Q: The target is a eukaryotic peptide-methionine (S)-S-oxide reductase: MSDNSNLATFAGGCFWGVEHYFKKEFGSKLLKTSTGYANGNTDKPSYREVCSGSSGYAEAVQLAFDPSKVSYEQLVTFFWRIHDPTTLNRQGNDVGTQYRSGVYYHTDEQRQVAEKVKEQVQKHFKNPITTEIVPFKNYFKAEDYHQDYLSNNPGGYCNHGFKW

The starting nanobody, numbered sequentially, is: EVQLVESGGGLVQPGGSLRLSCAASGGTSINAQMGWFRQAPGKEREFVAAINANEGITAYADSVKGRFTISADNSKNTAYLQMNSLKPEDTAVYYCAKKYYHSLYDWGQGTLVTVSS

A model of the two together, with the target as the first chain:
Amino acid sequence: MSDNSNLATFAGGCFWGVEHYFKKEFGSKLLKTSTGYANGNTDKPSYREVCSGSSGYAEAVQLAFDPSKVSYEQLVTFFWRIHDPTTLNRQGNDVGTQYRSGVYYHTDEQRQVAEKVKEQVQKHFKNPITTEIVPFKNYFKAEDYHQDYLSNNPGGYCNHGFKW
Amino acid sequence: EVQLVESGGGLVQPGGSLRLSCAASGGTSINAQMGWFRQAPGKEREFVAAINANEGITAYADSVKGRFTISADNSKNTAYLQMNSLKPEDTAVYYCAKKYYHSLYDWGQGTLVTVSS
Repeated sequence: MSDNSNLATFAGGCFWGVEHYFKKEFGSKLLKTSTGYANGNTDKPSYREVCSGSSGYAEAVQLAFDPSKVSYEQLVTFFWRIHDPTTLNRQGNDVGTQYRSGVYYHTDEQRQVAEKVKEQVQKHFKNPITTEIVPFKNYFKAEDYHQDYLSNNPGGYCNHGFKW
Repeated sequence: EVQLVESGGGLVQPGGSLRLSCAASGGTSINAQMGWFRQAPGKEREFVAAINANEGITAYADSVKGRFTISADNSKNTAYLQMNSLKPEDTAVYYCAKKYYHSLYDWGQGTLVTVSS
């Protein structure tokens, strides 16, 4: 797997909400965003396969960012701001391993920053942060209709928002 | 479109028990999550419990933890909510919900539970 320090991959529950909040907050500082499936055990997963729970994939957002305009620290801090990272294999009312909280780091520097930020933001949560901080393994972009879903469907719903 | 039919509601004394059932039929569901929400008079609909039937993973609202148990029988496309140690505060219309995409749900018509002495 190539080392790419300008990529960030986060799982924070339903990827509709995660993508929406990152795009709203960072705008053009993000070169690309997509919703997809990360860190699973099969090739070319579909939404159906991910929902089965047998494929090991998490719903995730992958960001390409310009490090001269936004830091990984800012991105991972925002990640922990917009979802509840204290539950295991769920995000609010969405239950299943595909909704787990995860930071899938692309470099050891990203791992170190994520661990540092986790320690700093723990004070905002009553329960321990359970986010897995593990190496990035793989990522498959989700079906086209999942991309930019909330922008294309303003009546849509997600359970994300500022937790602190 | 999935059709959801709740049953098992009724009048029960405080401390009593009820078991709600939600049978799903029709449509093709690609997400295994079923759940229960409730709405008391004058209040907004609130989450009660959810189960991912494929993985057995459950979640409960804090107000019902330890008293309510959600389960599922995939062979019957049915979810159950066992409600024990019922309190007057549990009085509500209980709605079955089945997830079809992410945070989108199909809803049942609701079944009334009244907890009153």

All structures and binding effects here are model predictions, and experiments might show something different.

The first design is H102P/S103I, in the binder's CDR3. H102 lies against target C14, F15, W16, Y47 and H146, hydrogen-bonding to E59 and H146 and, through its backbone, to Y47. S103 touches target Y157. What happens?

A: Predicted affinity is lower, so the starting design remains the template. I103 reaches target W16 as well as Y157, while P102 keeps C14, W16 and Y47 but makes no hydrogen bonds. Proline may constrain the loop unfavorably, though either mutation could be responsible.

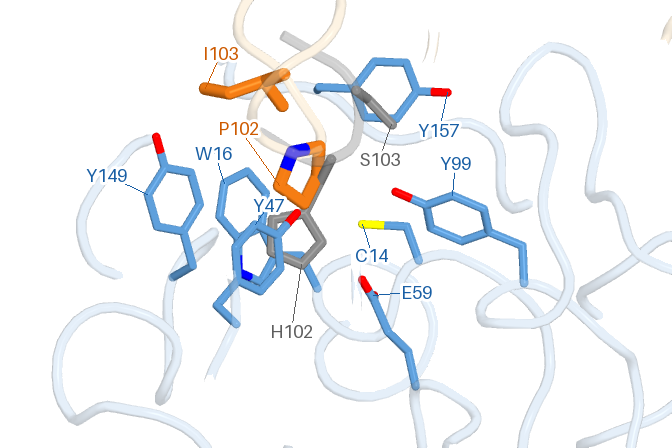
H102P/S103I near target W16, Y47 and Y157, with old side chains in gray, new ones in orange and target residues in blue. Throughout, dashed lines are the polar contacts of just the one model drawn; the text follows the consensus of the predictions, so the two can differ.

Q: What about H102W alone, at that same site?

A: Predicted affinity decreases. Tryptophan keeps the backbone bond to target Y47 and reaches Y145, but loses F15, E59 and H146. The larger ring is probably awkward to fit here.

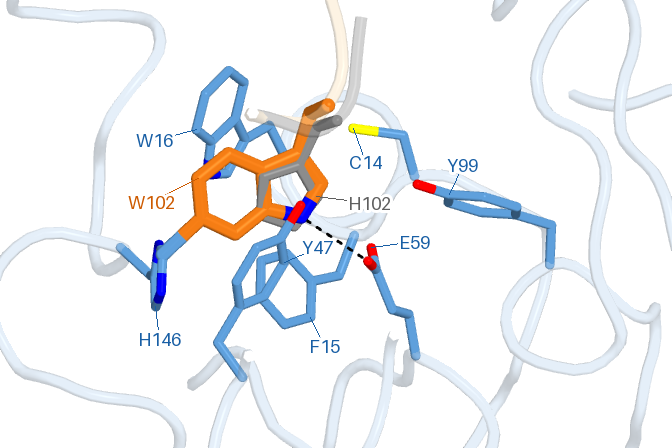
H102W among target C14, W16, Y47 and H146.

Q: And H102G, which removes that side chain altogether?

A: Predicted affinity is higher, and this becomes the template. G102 keeps only the backbone bond to target Y47, so histidine's other contacts appear dispensable. A small, flexible residue may let the loop settle without crowding or burying a polar ring.

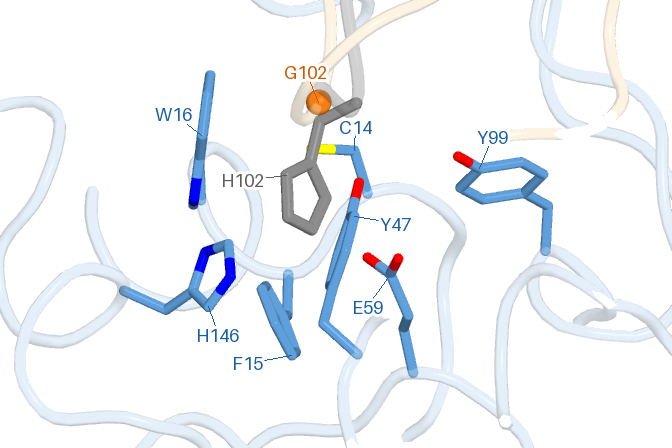
H102G with target C14, W16, Y47 and E59.

Q: In CDR1, binder I30 touches target Y47; in CDR3, L104 rests on target W16. How does I30P/L104R fare?

A: It has lower predicted affinity than the template. P30 touches target Y47 and R48, but R104 leaves W16 and only grazes Y149 and G156. Losing leucine's hydrophobic contact is a plausible cause, although the mutations are not separated.

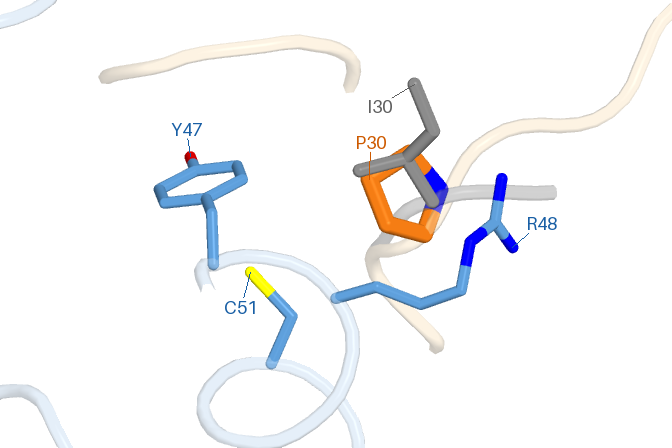
I30P beside target Y47, R48 and C51.

Q: In the template, binder S103 touches target Y157 and hydrogen-bonds to its backbone. What does S103P do?

A: Predicted affinity is about the same, and the template stays. Proline gives up the hydrogen bond but lies against target W16 and Y157, so nonpolar contact may make up the difference.

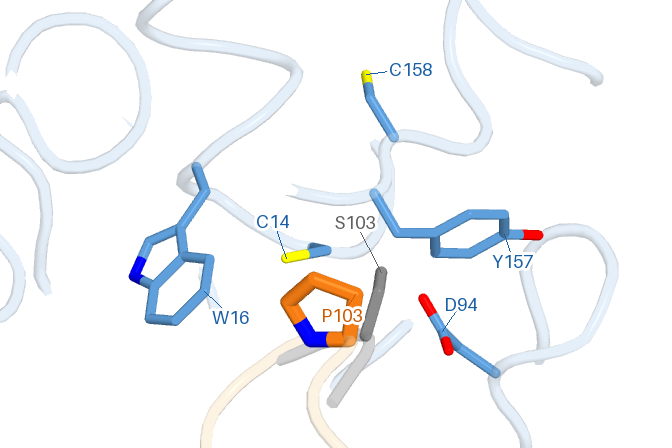
S103P near target W16, Y157 and C158.

Q: Binder Q33, in CDR1, hydrogen-bonds to the backbone of target N93 and V95. I57, in CDR2, sits against target N89 and G96. What comes of Q33H/I57Y?

A: Predicted affinity falls sharply, and the model finds no reliable binding arrangement. Both mutations bring rings up to the same target loop and might disturb its fit, but there are no dependable contacts to check.

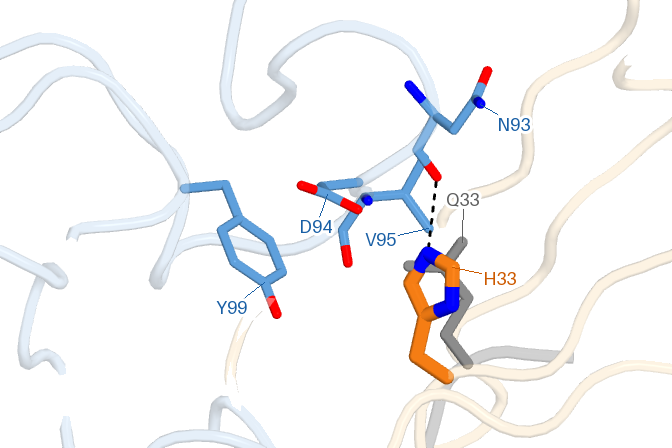
Q33H beside target N93, D94 and V95.

Q: The backbone of binder S29 hydrogen-bonds to target R48. E55, in CDR2, touches target G53 and T97, bonding to both the backbone and side chain of T97. What about S29Q/E55S?

A: Predicted affinity is much lower. Q29 only brushes target R48, and S55 has no stable partner. Either loss could contribute.

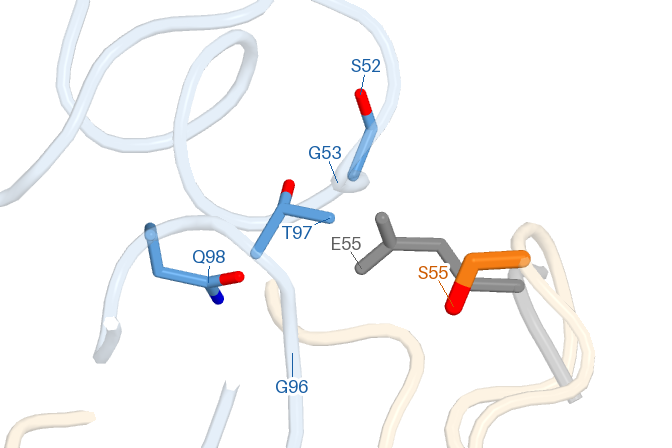
E55S near target G53, G96 and T97.

Q: What if E55S is made alone, leaving S29 in place?

A: Predicted affinity again decreases steeply, so this mutation is enough by itself. Serine makes no lasting contact, probably because it lacks the reach and the carboxylate with which glutamate holds target T97.

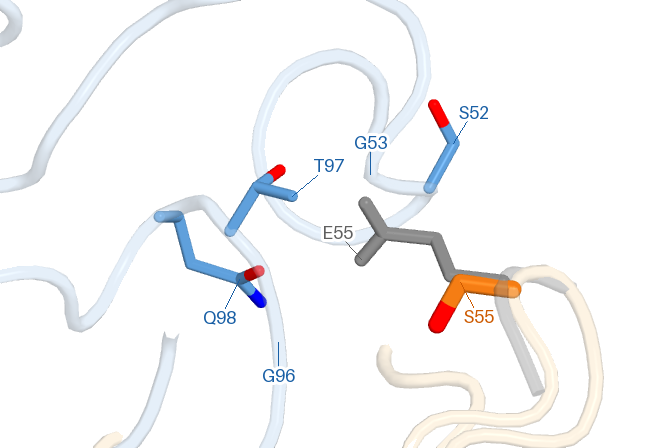
E55S with target S52, G53, T97 and Q98.

Q: Binder A50, in CDR2, touches target V95, while Y101, in CDR3, lies among target W16, Y47, Y145 and H146. How does A50P/Y101W do?

A: Predicted affinity is far lower, with no trustworthy placement of the binder. Proline could distort the strand leading into CDR2, or tryptophan could crowd the aromatic cluster; the result cannot distinguish these.

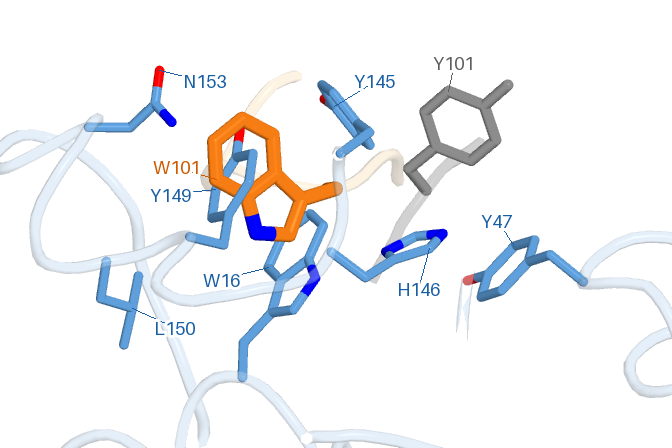
Y101W, overlaid on the template's pose, among target W16, Y47, Y145 and H146.

Q: What does E55H make of glutamate's bonds to target T97?

A: There is a large decrease in predicted affinity, and the binding mode becomes uncertain. Like serine, histidine lacks a carboxylate, which suggests that being polar is not enough here.

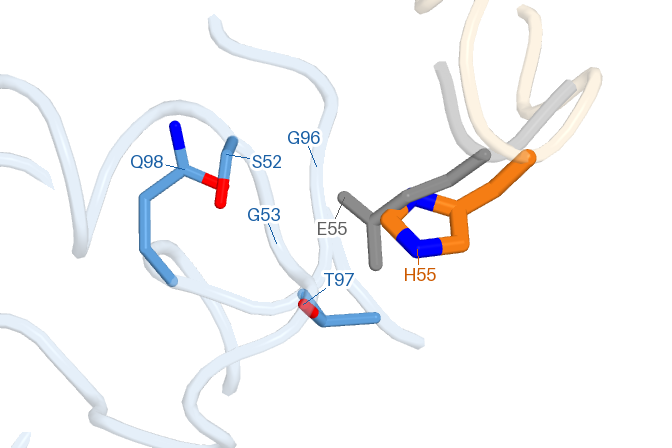
E55H near target G53, T97 and Q98.

Q: I30A/N52D changes the binder's contact with target Y47, along with a CDR2 asparagine that touches target V95 and G96 and hydrogen-bonds to the V95 backbone. What follows?

A: Predicted affinity drops a long way, and no convincing complex emerges. Aspartate cannot donate a hydrogen bond as asparagine can, and alanine offers less nonpolar surface than isoleucine. Either might matter.

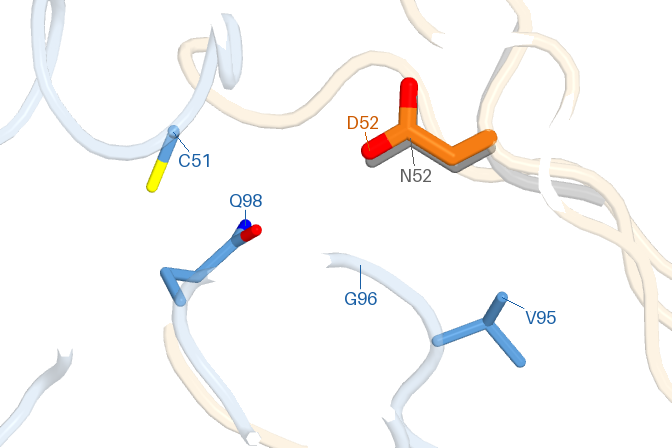
N52D beside target C51, V95 and G96.

Q: And I30Y/Q33F, at the CDR1 residues that meet target Y47 and the N93 and V95 backbone?

A: This design has much lower predicted affinity and cannot be placed reliably. Phenylalanine cannot supply glutamine's hydrogen bonds, a likely cost, though the tyrosine may contribute.

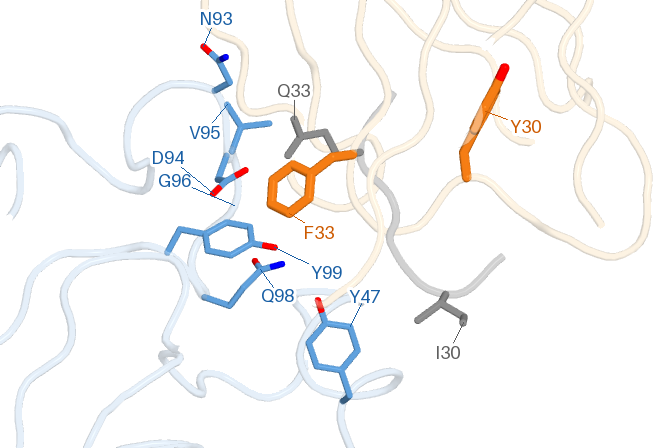
I30Y/Q33F, overlaid on the template's pose, near target Y47, N93 and V95.

Q: What does I57T do alone, where isoleucine meets target N89 and G96?

A: Predicted affinity decreases greatly. T57 touches target V95 instead, and across the interface binder L104 loses target W16. The smaller, more polar side chain probably covers this stretch of the target less well.

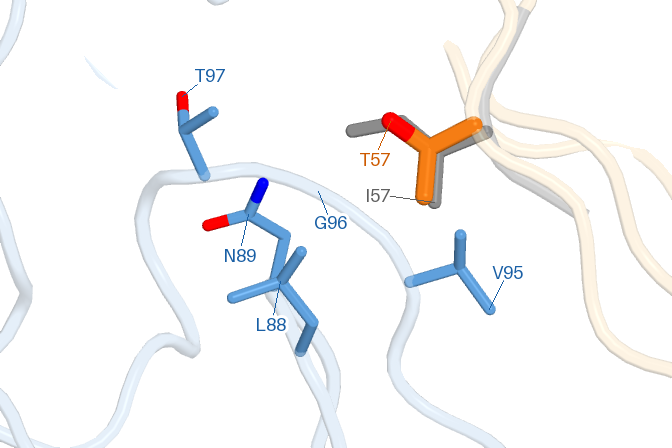
I57T near target N89, V95 and G96.

Q: Binder I30 touches target Y47, and A32 only just reaches target C51. How does I30P/A32P turn out?

A: Predicted affinity increases, making this the new template, with G102 retained. P30 lies against target Y47 and R48, and P32 sits more closely on C51. The prolines may stiffen CDR1 in a shape that suits this helix. Neither is tried alone, so the gain belongs to the pair.

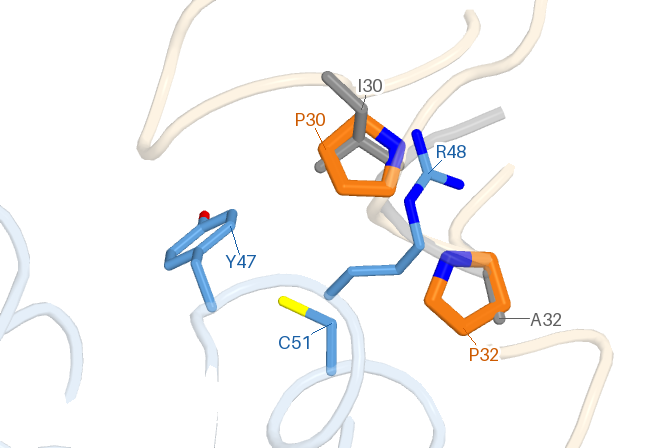
I30P/A32P against target Y47, R48 and C51.

Q: Q33M/T58I alters the binder glutamine bonded to the target's N93 and V95 backbone, plus a CDR2 threonine that skims target R90 and V95. What is the effect?

A: Predicted affinity is far lower. M33 touches target N93, D94 and V95 without hydrogen-bonding, and I58 remains peripheral. Nonpolar contact seems a poor substitute for glutamine's amide, though T58I may share the responsibility.

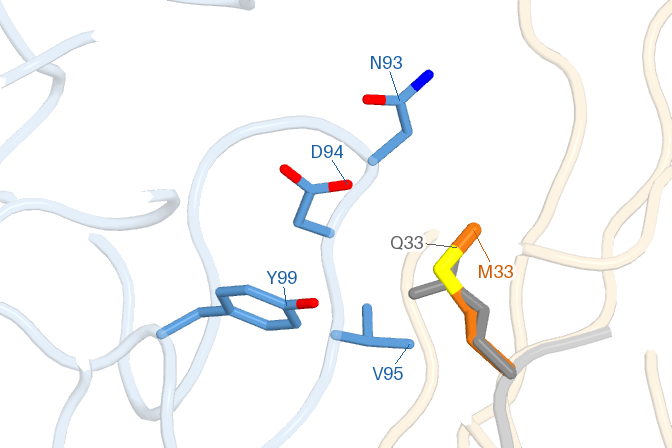
Q33M beside target N93, D94 and V95.

Q: Binder A59, in CDR2, touches target R90. What about A59H?

A: Predicted affinity is essentially unchanged, so alanine stays. Histidine keeps the contact and adds a hydrogen bond to target R90, which may be worth little if water competes for it.

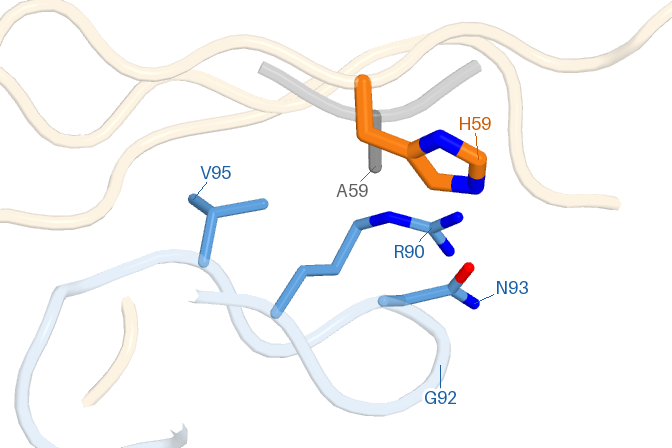
A59H near target R90, G92 and N93.

Q: In CDR3, binder Y100 lightly touches target Y47, and Y105 grazes target N93 and D94. How does Y100N/Y105W fare?

A: Predicted affinity decreases markedly. N100 has no consistent contact, and W105 just brushes target N93. These faint contacts do not explain so large a change; one or both tyrosines may support the loop's shape.

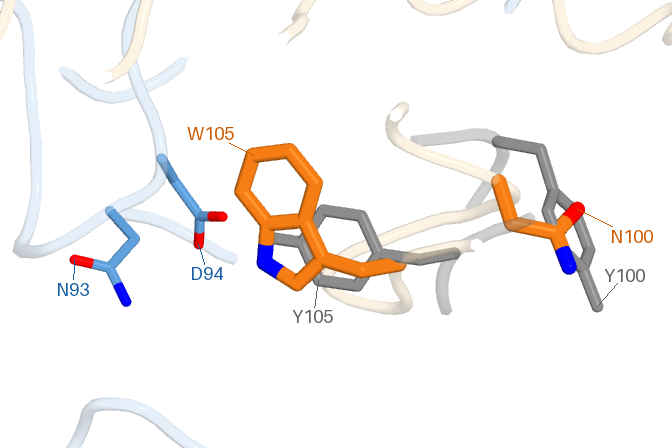
Y100N/Y105W with target N93 and D94.

Q: Binder Y101 now lies against target W16, Y47 and Y145, with a hydrogen bond to Y145. What does Y101I do?

A: Predicted affinity holds about level, and the template is kept. Isoleucine touches the same rings without the hydrogen bond, suggesting that hydrophobic contact matters more here than the hydroxyl.

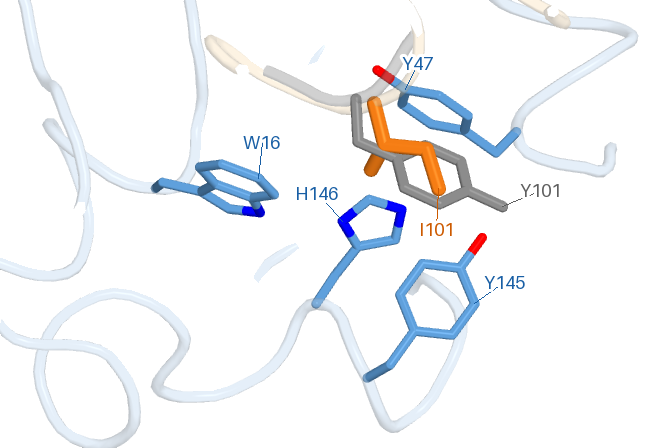
Y101I among target W16, Y47, Y145 and H146.

Q: Which design is best overall?

A: I30P/A32P/H102G, with a confidently modelled interface and much higher predicted affinity than the start: EVQLVESGGGLVQPGGSLRLSCAASGGTSPNPQMGWFRQAPGKEREFVAAINANEGITAYADSVKGRFTISADNSKNTAYLQMNSLKPEDTAVYYCAKKYYGSLYDWGQGTLVTVSS

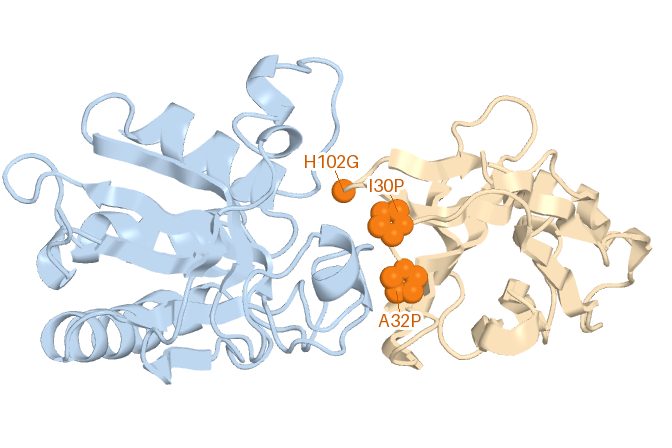
The final complex, with the target pale blue, the binder pale orange and side chains that differ from the start as orange spheres.

Q: What does this target want from a binder?

A: The predictions favor a close fit to the target loop from N89 to T97. The clearest needs are binder E55, whose carboxylate bonds to target T97, and a hydrophobic I57 against N89, V95 and G96. The amides of binder Q33 and N52 bond to that loop's backbone and look worth keeping, though they are only changed alongside other mutations. Binder K99 forms a salt bridge with target D94, but its importance is untested.

At the target's aromatic patch around W16 and Y47, the predictions favor glycine at binder position 102, with tyrosine or isoleucine at 101 and probably leucine at 104. Paired prolines at 30 and 32 suit the helix carrying target Y47, R48 and C51. Position 59 tolerates histidine and 103 tolerates proline, without a gain.

The predictions argue against bulk at 102, serine or histidine at 55 and threonine at 57. Less certainly, they discourage giving up the amides at 33 and 52, or replacing Y100 and Y105 together.